# Changing an antibody against ribosomal protein bS16

The surface that the antibody covered was a patch of beta strands and neighboring loops, where exposed aromatic side chains lay among lysines and arginines. It belonged to bS16, a protein of the small subunit of the bacterial ribosome.

Target sequence: MTVIRLTRMGRNKKPFYRIVVTDSRKRRDSGWIESIGYFNPVVEPKVLKIDEERYNYWLSVGAKPSEKVKKLASK

Starting antibody Fv, with heavy-chain and light-chain variable domains: VH: EVQLVESGGGLVQPGRSLRLSCAASGFTLSSHDMHWARQVPGKGLEWVSGIIYLVRYLEYADSVKGRFAMSRDNAKNSLYLEMNSLRTEDTALYYCAKDSAFLSRGYHYGMDVWGQGTTVTVSS VL: DIQMTQSPSSLSASVGDRVTITCRASQSIVNQLSWYQQKPGKAPKLLINSASNLQSGVPPWFSGSGSGTDFTLTISSLQPEDFATYYCQQLYRLPATFGQGTKVEIK

Structure prediction before any mutation:
């Protein structure tokens, strides 16, 4: 199953996230299929950058965004 | 052709300031993650700082945090490193580097283009 | 912060030898590891990213493997132009730390 989720890349006290497409059946140590964006929650306003073309492609082939990604992508 | 050219190095006394420049050509600097790294002659590489420009995220190595500041000038397609309160242990060859990571298909992280470096010597 | 430990720190080898260099992360970096080659007086050159993805123009006798915490760079048949210092770097989290380097010298 292909999933679109946040993965942390920032420090503990300065969180910052990649938005990644991953195969939930693969070992977590294998990495992701594709990185399609970033989310920076530590600035105001918070900054989201997502490659809309890649996001829509993955949705069209059955990828399931996490609840957090759904909320960010919807607004 | 993608190139990076560093400048602004020199000899300075401890406690002084210096600004390094990195001029980019062949790509738009603001669409890529960018890094500074340094290397003491005869020693290993050390990551100094990085910017994820698209989301206004900056990070620094602990050894320079609070003393160094990155900035950019998009009109000049240039990246800067302001180095304040310099110490003798900041003496190194400083490199600017482009990350291959950007919003595109097949996205892989790696510092794929490096400049030739600019030398900073901090000595009393 | 994630510490990267390379071994060995140096090695001597002859042309044609199989050379392996290891890199260990203090915590899982999944596959987000790059390998660089640096020759004296030159900037580092990216050889491999994502642990095993060989960069364009890199000779086919280079390969990378590993995931999680343990990674290996392999030079299957060392050539005269491959005598250099090699660095690993994790790009999973910032700060994007380098290993200490491995100097490959002629025997």
């Amino acid at each position: 199953m292909t999933v679109i989720r946040l993965t942390r890349m920032g420090r503990n006290k300065k969180p910052f996230y990649r938005i990644v497409v991953t195969d939930s059946r693969k070992r977590r140590d294998s990495g992701w299929i594709e990185s399609i964006g970033y989310f920076n929650p530590v600035v105001e306003p918070k900054v989201l950058k997502i490659d809309e073309e890649r996001y829509n492609y993955w949705l069209s082939v059955g990828a399931k965004p996490s609840e957090k990604v759904k909320k960010l992508a919807s607004k | 052709e993608v190139q990076l050219v560093e400048s602004g190095g020199g000899l300075v006394q401890p406690g002084r300031s210096l600004r390094l420049s990195c001029a980019a050509s062949g790509f738009t600097l603001s669409s890529h993650d960018m890094h500074w790294a340094r290397q003491v002659p005869g020693k290993g590489l050390e990551w100094v700082s990085g910017i994820i420009y698209l989301v206004r995220y900056l990070e620094y190595a602990d050894s320079v945090k609070g003393r160094f500041a990155m900035s950019r000038d998009n009109a000049k397609n240039s990246l800067y490193l302001e180095m304040n309160s310099l110490r003798t242990e900041d003496t190194a060859l400083y490199y600017c580097a482009k990350d291959s990571a950007f919003l595109s298909r097949g996205y892989h992280y790696g510092m794929d283009v490096w400049g030739q470096g600019t030398t900073v010597t901090v000595s009393s | 912060d994630i510490q990267m430990t390379q071994s060995p720190s140096s090695l001597s080898a002859s042309v044609g030898d199989r050379v392996t260099i290891t890199c260990r992360a203090s915590q899982s970096i999944v596959n987000q590891l790059s390998w660089y080659q640096q020759k004296p007086g030159k900037a580092p050159k990216l050889l491999i990213n994502s642990a095993s993805n060989l960069q364009s123009g890199v000779p086919p006798w280079f390969s990378g493997s590993g995931s999680g915490t343990d990674f290996t760079l392999t030079i299957s048949s060392l050539q005269p132009e491959d005598f250099a210092t090699y660095y690993c770097q994790q790009l999973y989290r910032l700060p994007a730390t380098f290993g200490q380097g491995t100097k490959v010298e002629i025997k």

Numbering runs sequentially along each chain rather than following an antibody scheme. Every structure here was computed, and every verdict on binding came from a predicted score, not a measurement. Each mutant was made from, and compared with, the best design so far, called the incumbent.

## Heavy-chain leucine 58 to arginine, light-chain glutamine 32 to arginine

The first mutant changed heavy-chain leucine 58 to arginine in CDR-H2 and light-chain glutamine 32 to arginine in CDR-L1. The leucine had made a backbone hydrogen bond to the target's Lys14, and the glutamine had rested against the target's Trp32.

It came out far behind in the prediction, with no reliable binding arrangement. Two added positive charges may have suited this basic surface poorly, though neither change was tested alone.

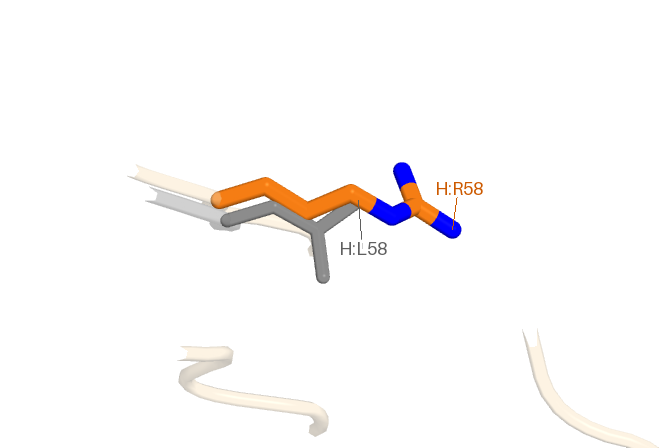
Heavy-chain leucine 58 to arginine, with no target residue near enough to draw; close-ups show the old side chain in gray, the new in orange and target residues in blue. Dashes in these pictures mark polar contacts in a single prediction; the text goes by what most predictions agree on, which may be fewer bonds.

## Heavy-chain isoleucine 52 to leucine

Next came heavy-chain isoleucine 52 to leucine, in CDR-H2. The isoleucine had touched a hydrophobic cluster formed by the target's Met9, Phe16 and Tyr38.

The score was about level, and the starting design remained the incumbent. Leucine kept two of those partners but lost the target's Tyr38, which heavy-chain Tyr107 now touched. Moving a branch without adding bulk apparently just redistributed the packing.

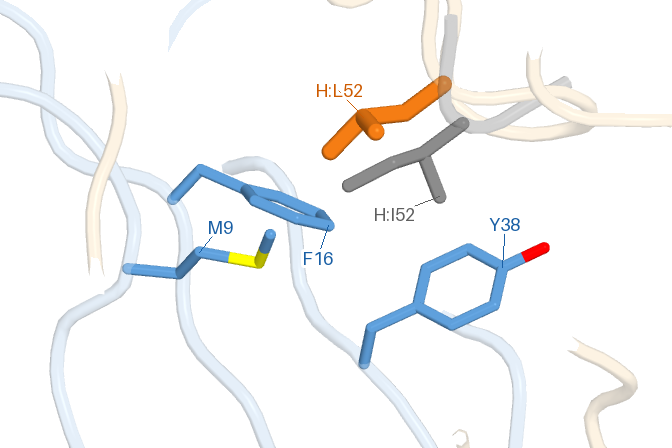
Heavy-chain isoleucine 52 to leucine, beside the target's Met9, Phe16 and Tyr38.

## Light-chain proline 95 to tyrosine

This mutant changed light-chain proline 95 to tyrosine in CDR-L3, where the proline had lain against the target's Arg11.

It was far inferior by the score and could not be placed confidently on the target. Proline restricts the backbone, and one in this position commonly shapes CDR-L3, so the change may have disturbed the whole loop.

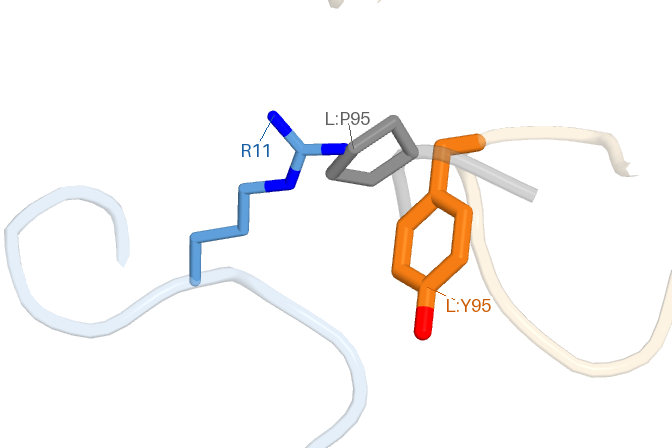
Light-chain proline 95 to tyrosine, beside the target's Arg11.

## Heavy-chain tyrosine 57 to glutamine

Heavy-chain tyrosine 57 to glutamine replaced a CDR-H2 residue that had packed against the target's Lys14, Phe16 and Asn40 and hydrogen-bonded to the backbone of that lysine.

The prediction put the mutant far behind and yielded no trustworthy complex. Glutamine can form hydrogen bonds, but it probably could not stand in for the broad, rigid face of the ring.

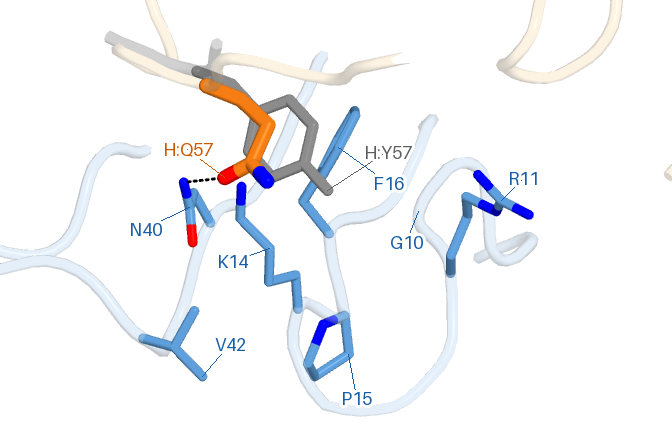
Heavy-chain tyrosine 57 to glutamine, with target residues including Lys14, Phe16 and Asn40.

## Heavy-chain isoleucine 52 to phenylalanine

Heavy-chain isoleucine 52 to phenylalanine returned to the side chain that had touched the target's Met9, Phe16 and Tyr38.

This mutant came out ahead in the prediction and became the incumbent. Phenylalanine retained all three partners, and light-chain Leu91 also reached the target's Met9. A larger, flat side chain plausibly filled the space among two aromatic rings and a methionine more fully than isoleucine or leucine had.

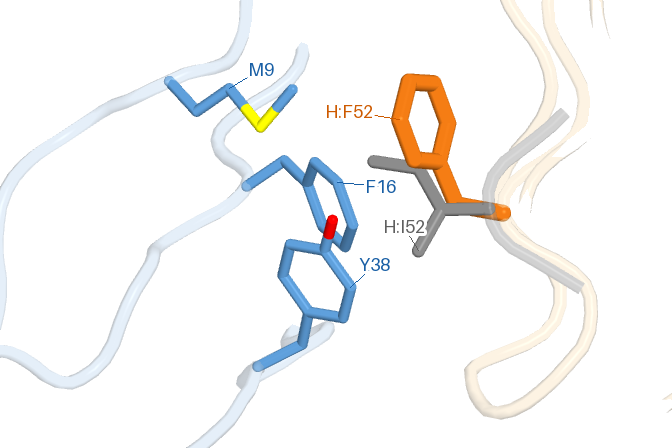
Heavy-chain isoleucine 52 to phenylalanine, among the target's Met9, Phe16 and Tyr38.

## Light-chain tyrosine 92 to aspartate

In CDR-L3, the change was light-chain tyrosine 92 to aspartate. The tyrosine had leaned on the target's Trp32, while its backbone hydrogen-bonded to the target's Arg18.

By the score, the mutant was inferior. Aspartate kept the backbone bond and added a salt bridge to the same arginine, but gave up the tryptophan. An exposed salt bridge competes with water, and this one seemingly did not repay the lost aromatic packing.

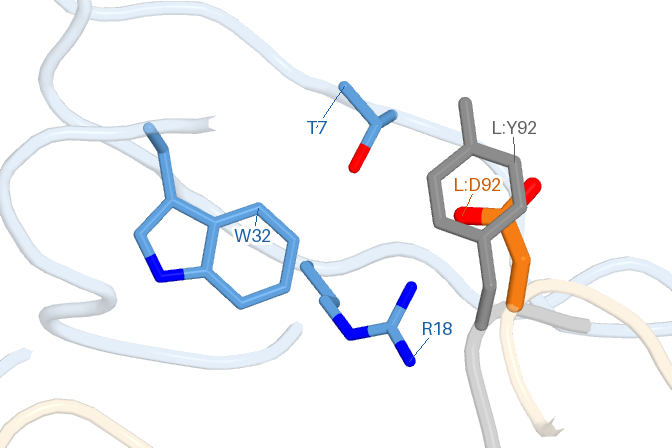
Light-chain tyrosine 92 to aspartate, near the target's Thr7, Arg18 and Trp32.

## Heavy-chain tyrosine 57 to isoleucine, light-chain tyrosine 92 to isoleucine

This mutant combined heavy-chain tyrosine 57 to isoleucine with light-chain tyrosine 92 to isoleucine. The former tyrosine had contacted the target's Lys14, Phe16, Asn40 and now Val42, and the latter the target's Arg18 and Trp32.

The pair finished far behind in the prediction. Heavy-chain Ile57 touched only the target's Phe16, while light-chain Ile92 kept the target's Trp32 but lost the backbone bond to its Arg18. New salt bridges appeared elsewhere without rescuing the mutant. Hydrophobicity alone seemed insufficient, although the two effects could not be separated.

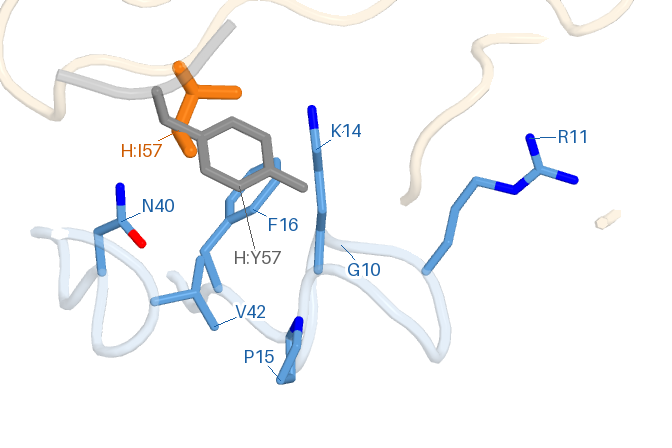
Heavy-chain tyrosine 57 to isoleucine, with target residues including Lys14, Phe16, Asn40 and Val42.

## Heavy-chain tyrosine 57 to glycine

Heavy-chain tyrosine 57 to glycine removed the side chain that had spanned the target's Lys14, Phe16, Asn40 and Val42.

The result was far inferior by the score, and its position on the target was uncertain. Glycine may have loosened the loop, but the simplest explanation covering glutamine, isoleucine and glycine was that none offered both a ring for packing and a hydroxyl for hydrogen bonding.

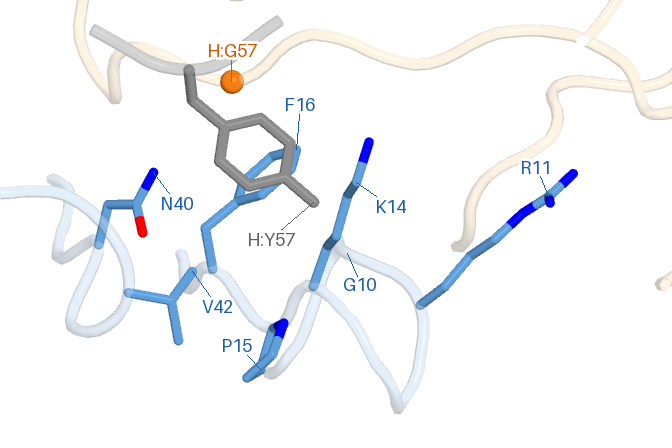
Heavy-chain tyrosine 57 to glycine, with the target's Lys14, Phe16, Asn40 and Val42 among the residues drawn.

## Heavy-chain aspartate 33 to valine, light-chain arginine 93 to tryptophan

Heavy-chain aspartate 33 to valine, in CDR-H1, came with light-chain arginine 93 to tryptophan, in CDR-L3. The aspartate had touched and hydrogen-bonded to the target's Tyr38. The arginine had bonded to the backbone of the target's Arg8, close to that residue's own positive charge.

This mutant fell far behind in the prediction, and no dependable complex emerged. Valine's side chain cannot accept a hydrogen bond, and tryptophan may have been too bulky; either or both could have been responsible.

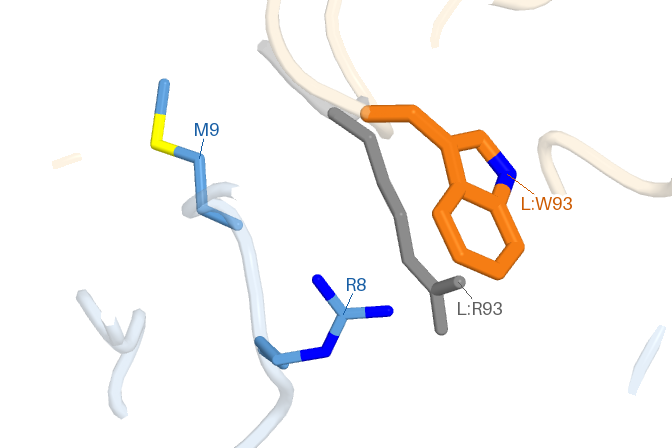
Light-chain arginine 93 to tryptophan, laid onto the earlier design's pose near the target's Arg8 and Met9.

## Heavy-chain tyrosine 53 to glutamine and leucine 103 to serine

The next changes were heavy-chain tyrosine 53 to glutamine, in CDR-H2, and heavy-chain leucine 103 to serine, in CDR-H3. Neither old residue had touched the target consistently.

The mutant was superior by the score, and both changes were carried forward. The new residues made no consistent contact either, but heavy-chain Phe102 gained the target's Tyr38 and heavy-chain Tyr107 its Gly37, while some other contacts lapsed. Smaller, more polar residues may have let the loops settle differently, though neither change could be credited alone.

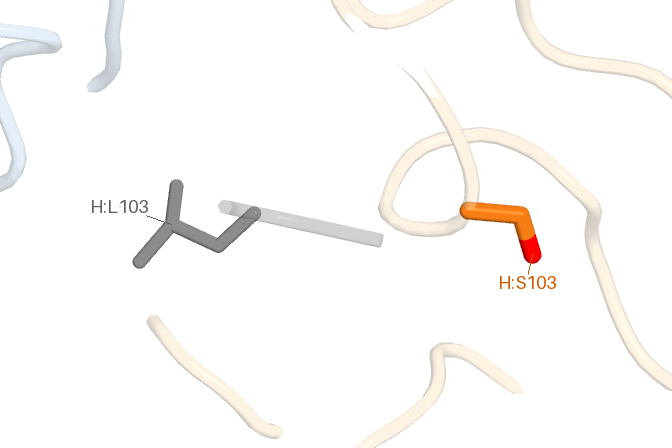
Heavy-chain leucine 103 to serine, with the old binder laid onto the new pose and no target residue near enough to draw.

## Heavy-chain alanine 101 to leucine, light-chain leucine 91 to lysine

Heavy-chain alanine 101 to leucine was paired with light-chain leucine 91 to lysine. The alanine, in CDR-H3, had no lasting target contact. The leucine, in CDR-L3, had packed against the target's Met9 and made a backbone hydrogen bond to its Arg18.

Together they came out far behind in the prediction. Light-chain Lys91 kept the backbone bond but lost the methionine, and heavy-chain Leu101 found no regular partner. A positive charge near a methionine and an arginine was a plausible liability, as was added bulk within CDR-H3.

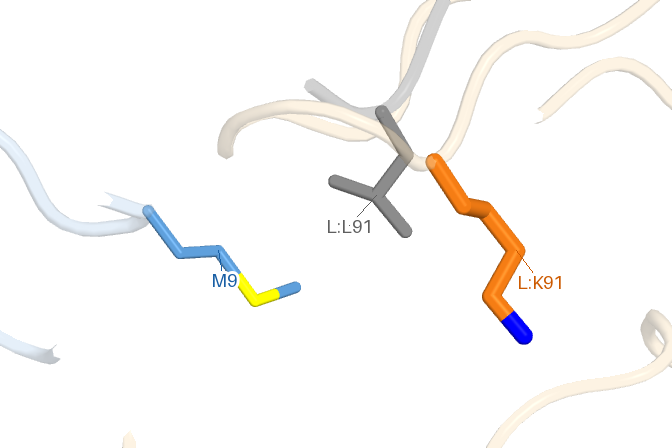
Light-chain leucine 91 to lysine, beside the target's Met9.

## Heavy-chain aspartate 99 to histidine and tyrosine 107 to serine

Within CDR-H3, heavy-chain aspartate 99 to histidine accompanied heavy-chain tyrosine 107 to serine. The aspartate had made no persistent target contact, whereas the tyrosine had lain along the target's strand from Ser35 to Tyr38.

The prediction showed little difference, so the incumbent stayed. Neither new residue held on to the target, but heavy-chain Phe52 regained the target's Met9 and Tyr38. That may have compensated, and it suggested that a tyrosine with many contacts could still be dispensable.

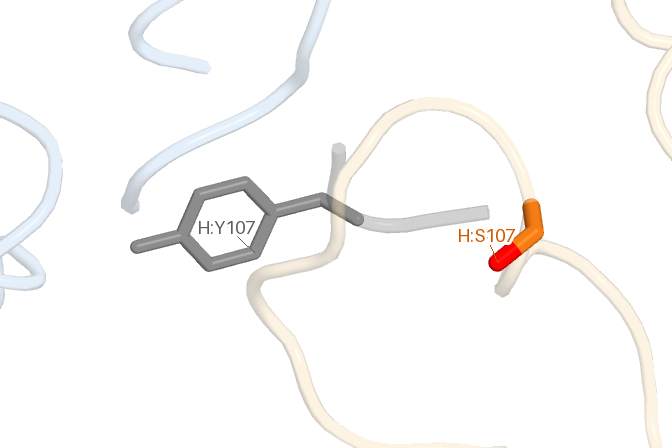
Heavy-chain tyrosine 107 to serine, with the old binder laid onto the new pose and no target residue close enough to show.

## Heavy-chain leucine 54 to asparagine

Heavy-chain leucine 54 to asparagine altered a CDR-H2 residue that had only grazed the target's Val47 and Lys49.

It came out ahead in the prediction and took over as the incumbent. The asparagine merely brushed the valine, but heavy-chain Asp33 recovered its hydrogen bond to the target's Tyr38, and heavy-chain Phe52 its contact with the target's Met9. Some other hydrogen bonds were lost. Asparagine tolerates water and tight turns well, so the benefit was probably indirect.

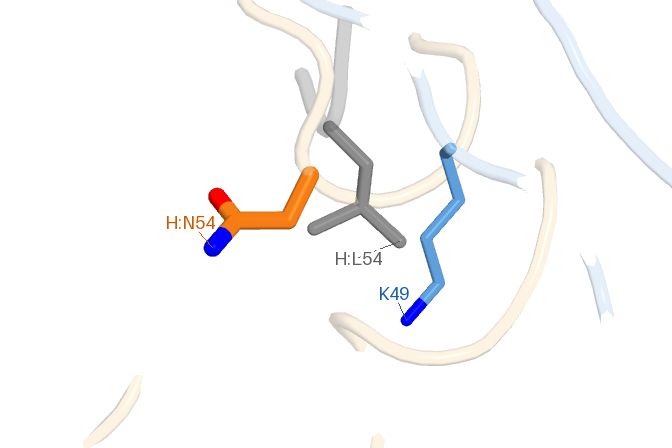
Heavy-chain leucine 54 to asparagine, near the target's Lys49.

## Light-chain leucine 94 to phenylalanine

Light-chain leucine 94 to phenylalanine enlarged a CDR-L3 residue that had packed against the target's Met9 and shared a backbone-to-backbone hydrogen bond with it.

The score judged it far inferior. Phenylalanine kept both interactions and also reached the target's Arg11 and Phe16, but heavy-chain Tyr57 lost the target's Asn40 and Val42. The ring may have crowded the site and shifted that tyrosine, so that extra local contacts came at a neighbor's expense.

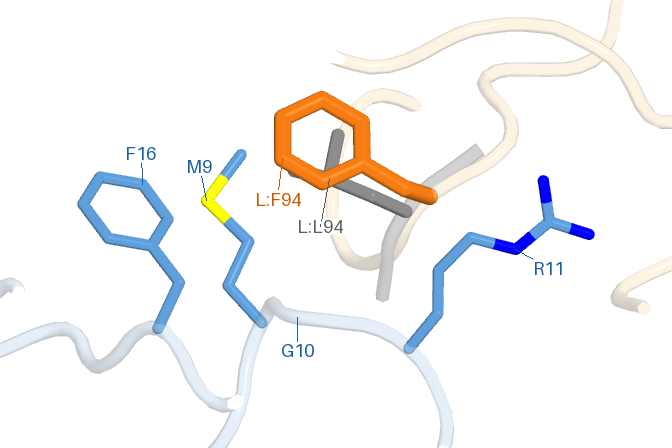
Light-chain leucine 94 to phenylalanine, beside the target's Met9, Gly10, Arg11 and Phe16.

## Heavy-chain glutamine 53 to leucine, light-chain arginine 93 to threonine

Heavy-chain glutamine 53 to leucine was combined with light-chain arginine 93 to threonine. In the incumbent, the glutamine had come to rest against the target's Tyr38 and Lys49, and the arginine against its Met9.

The mutant landed far behind in the prediction. Threonine kept the methionine and leucine kept the tyrosine, but both heavy-chain Leu53 and Val55 were out of touch with the target's Lys49. These modest losses did not clearly explain so large a drop, and neither change was isolated.

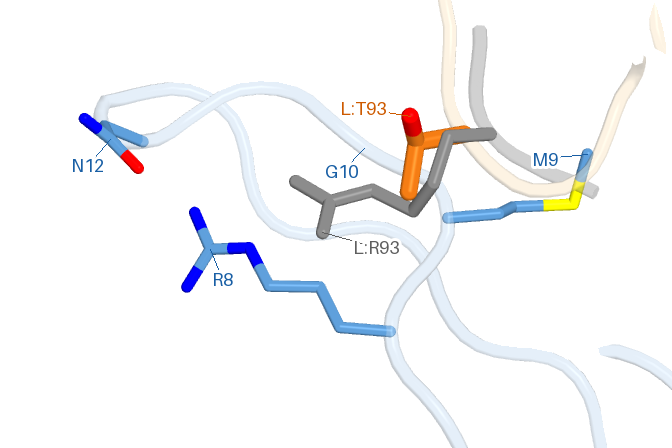
Light-chain arginine 93 to threonine, near the target's Arg8, Met9, Gly10 and Asn12.

## The final design and what the target favored

The best design carried four heavy-chain changes: isoleucine 52 to phenylalanine, tyrosine 53 to glutamine, leucine 54 to asparagine and leucine 103 to serine. It came out far ahead of the start in the prediction, with a confidently modelled interface.

Final design: VH: EVQLVESGGGLVQPGRSLRLSCAASGFTLSSHDMHWARQVPGKGLEWVSGIFQNVRYLEYADSVKGRFAMSRDNAKNSLYLEMNSLRTEDTALYYCAKDSAFSSRGYHYGMDVWGQGTTVTVSS VL: DIQMTQSPSSLSASVGDRVTITCRASQSIVNQLSWYQQKPGKAPKLLINSASNLQSGVPPWFSGSGSGTDFTLTISSLQPEDFATYYCQQLYRLPATFGQGTKVEIK

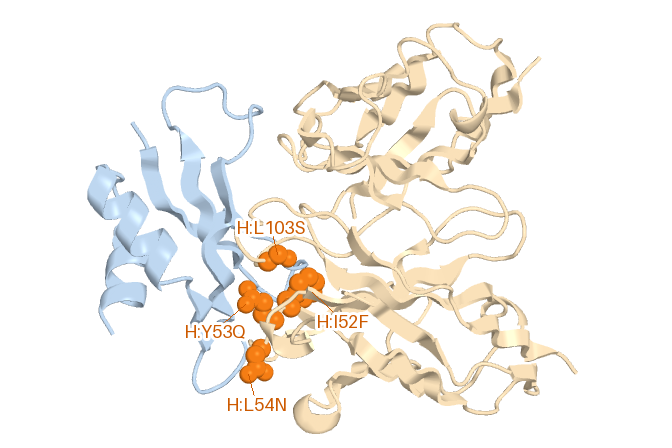
The final complex, with the target in pale blue, the binder in pale orange and side chains differing from the start as orange spheres.

The predictions favored aromatic side chains around the target's hydrophobic patch: heavy-chain Phe52 against the target's Met9, Phe16 and Tyr38, and heavy-chain Tyr57 between its Lys14 and Asn40. In CDR-L3, they favored light-chain Tyr92 against the target's Trp32, the moderately sized light-chain Leu94 against its Met9, and light-chain Pro95 beside its Arg11.

Polar contacts surrounded this core. Heavy-chain Asp33 and Tyr109 hydrogen-bonded to the target's Tyr38, and heavy-chain Glu59 and Asp62 paired with its Arg11, although none was tested alone. Toward the margins, the predictions preferred polar residues, namely heavy-chain Asn54 and, as a pair, heavy-chain Gln53 and Ser103.

They argued against removing the ring of heavy-chain Tyr57, replacing light-chain Pro95, enlarging light-chain Leu94 or trading the packing of light-chain Tyr92 for a salt bridge. More tentatively, since the evidence came from paired changes, they disfavored adding positive charge against this already basic surface.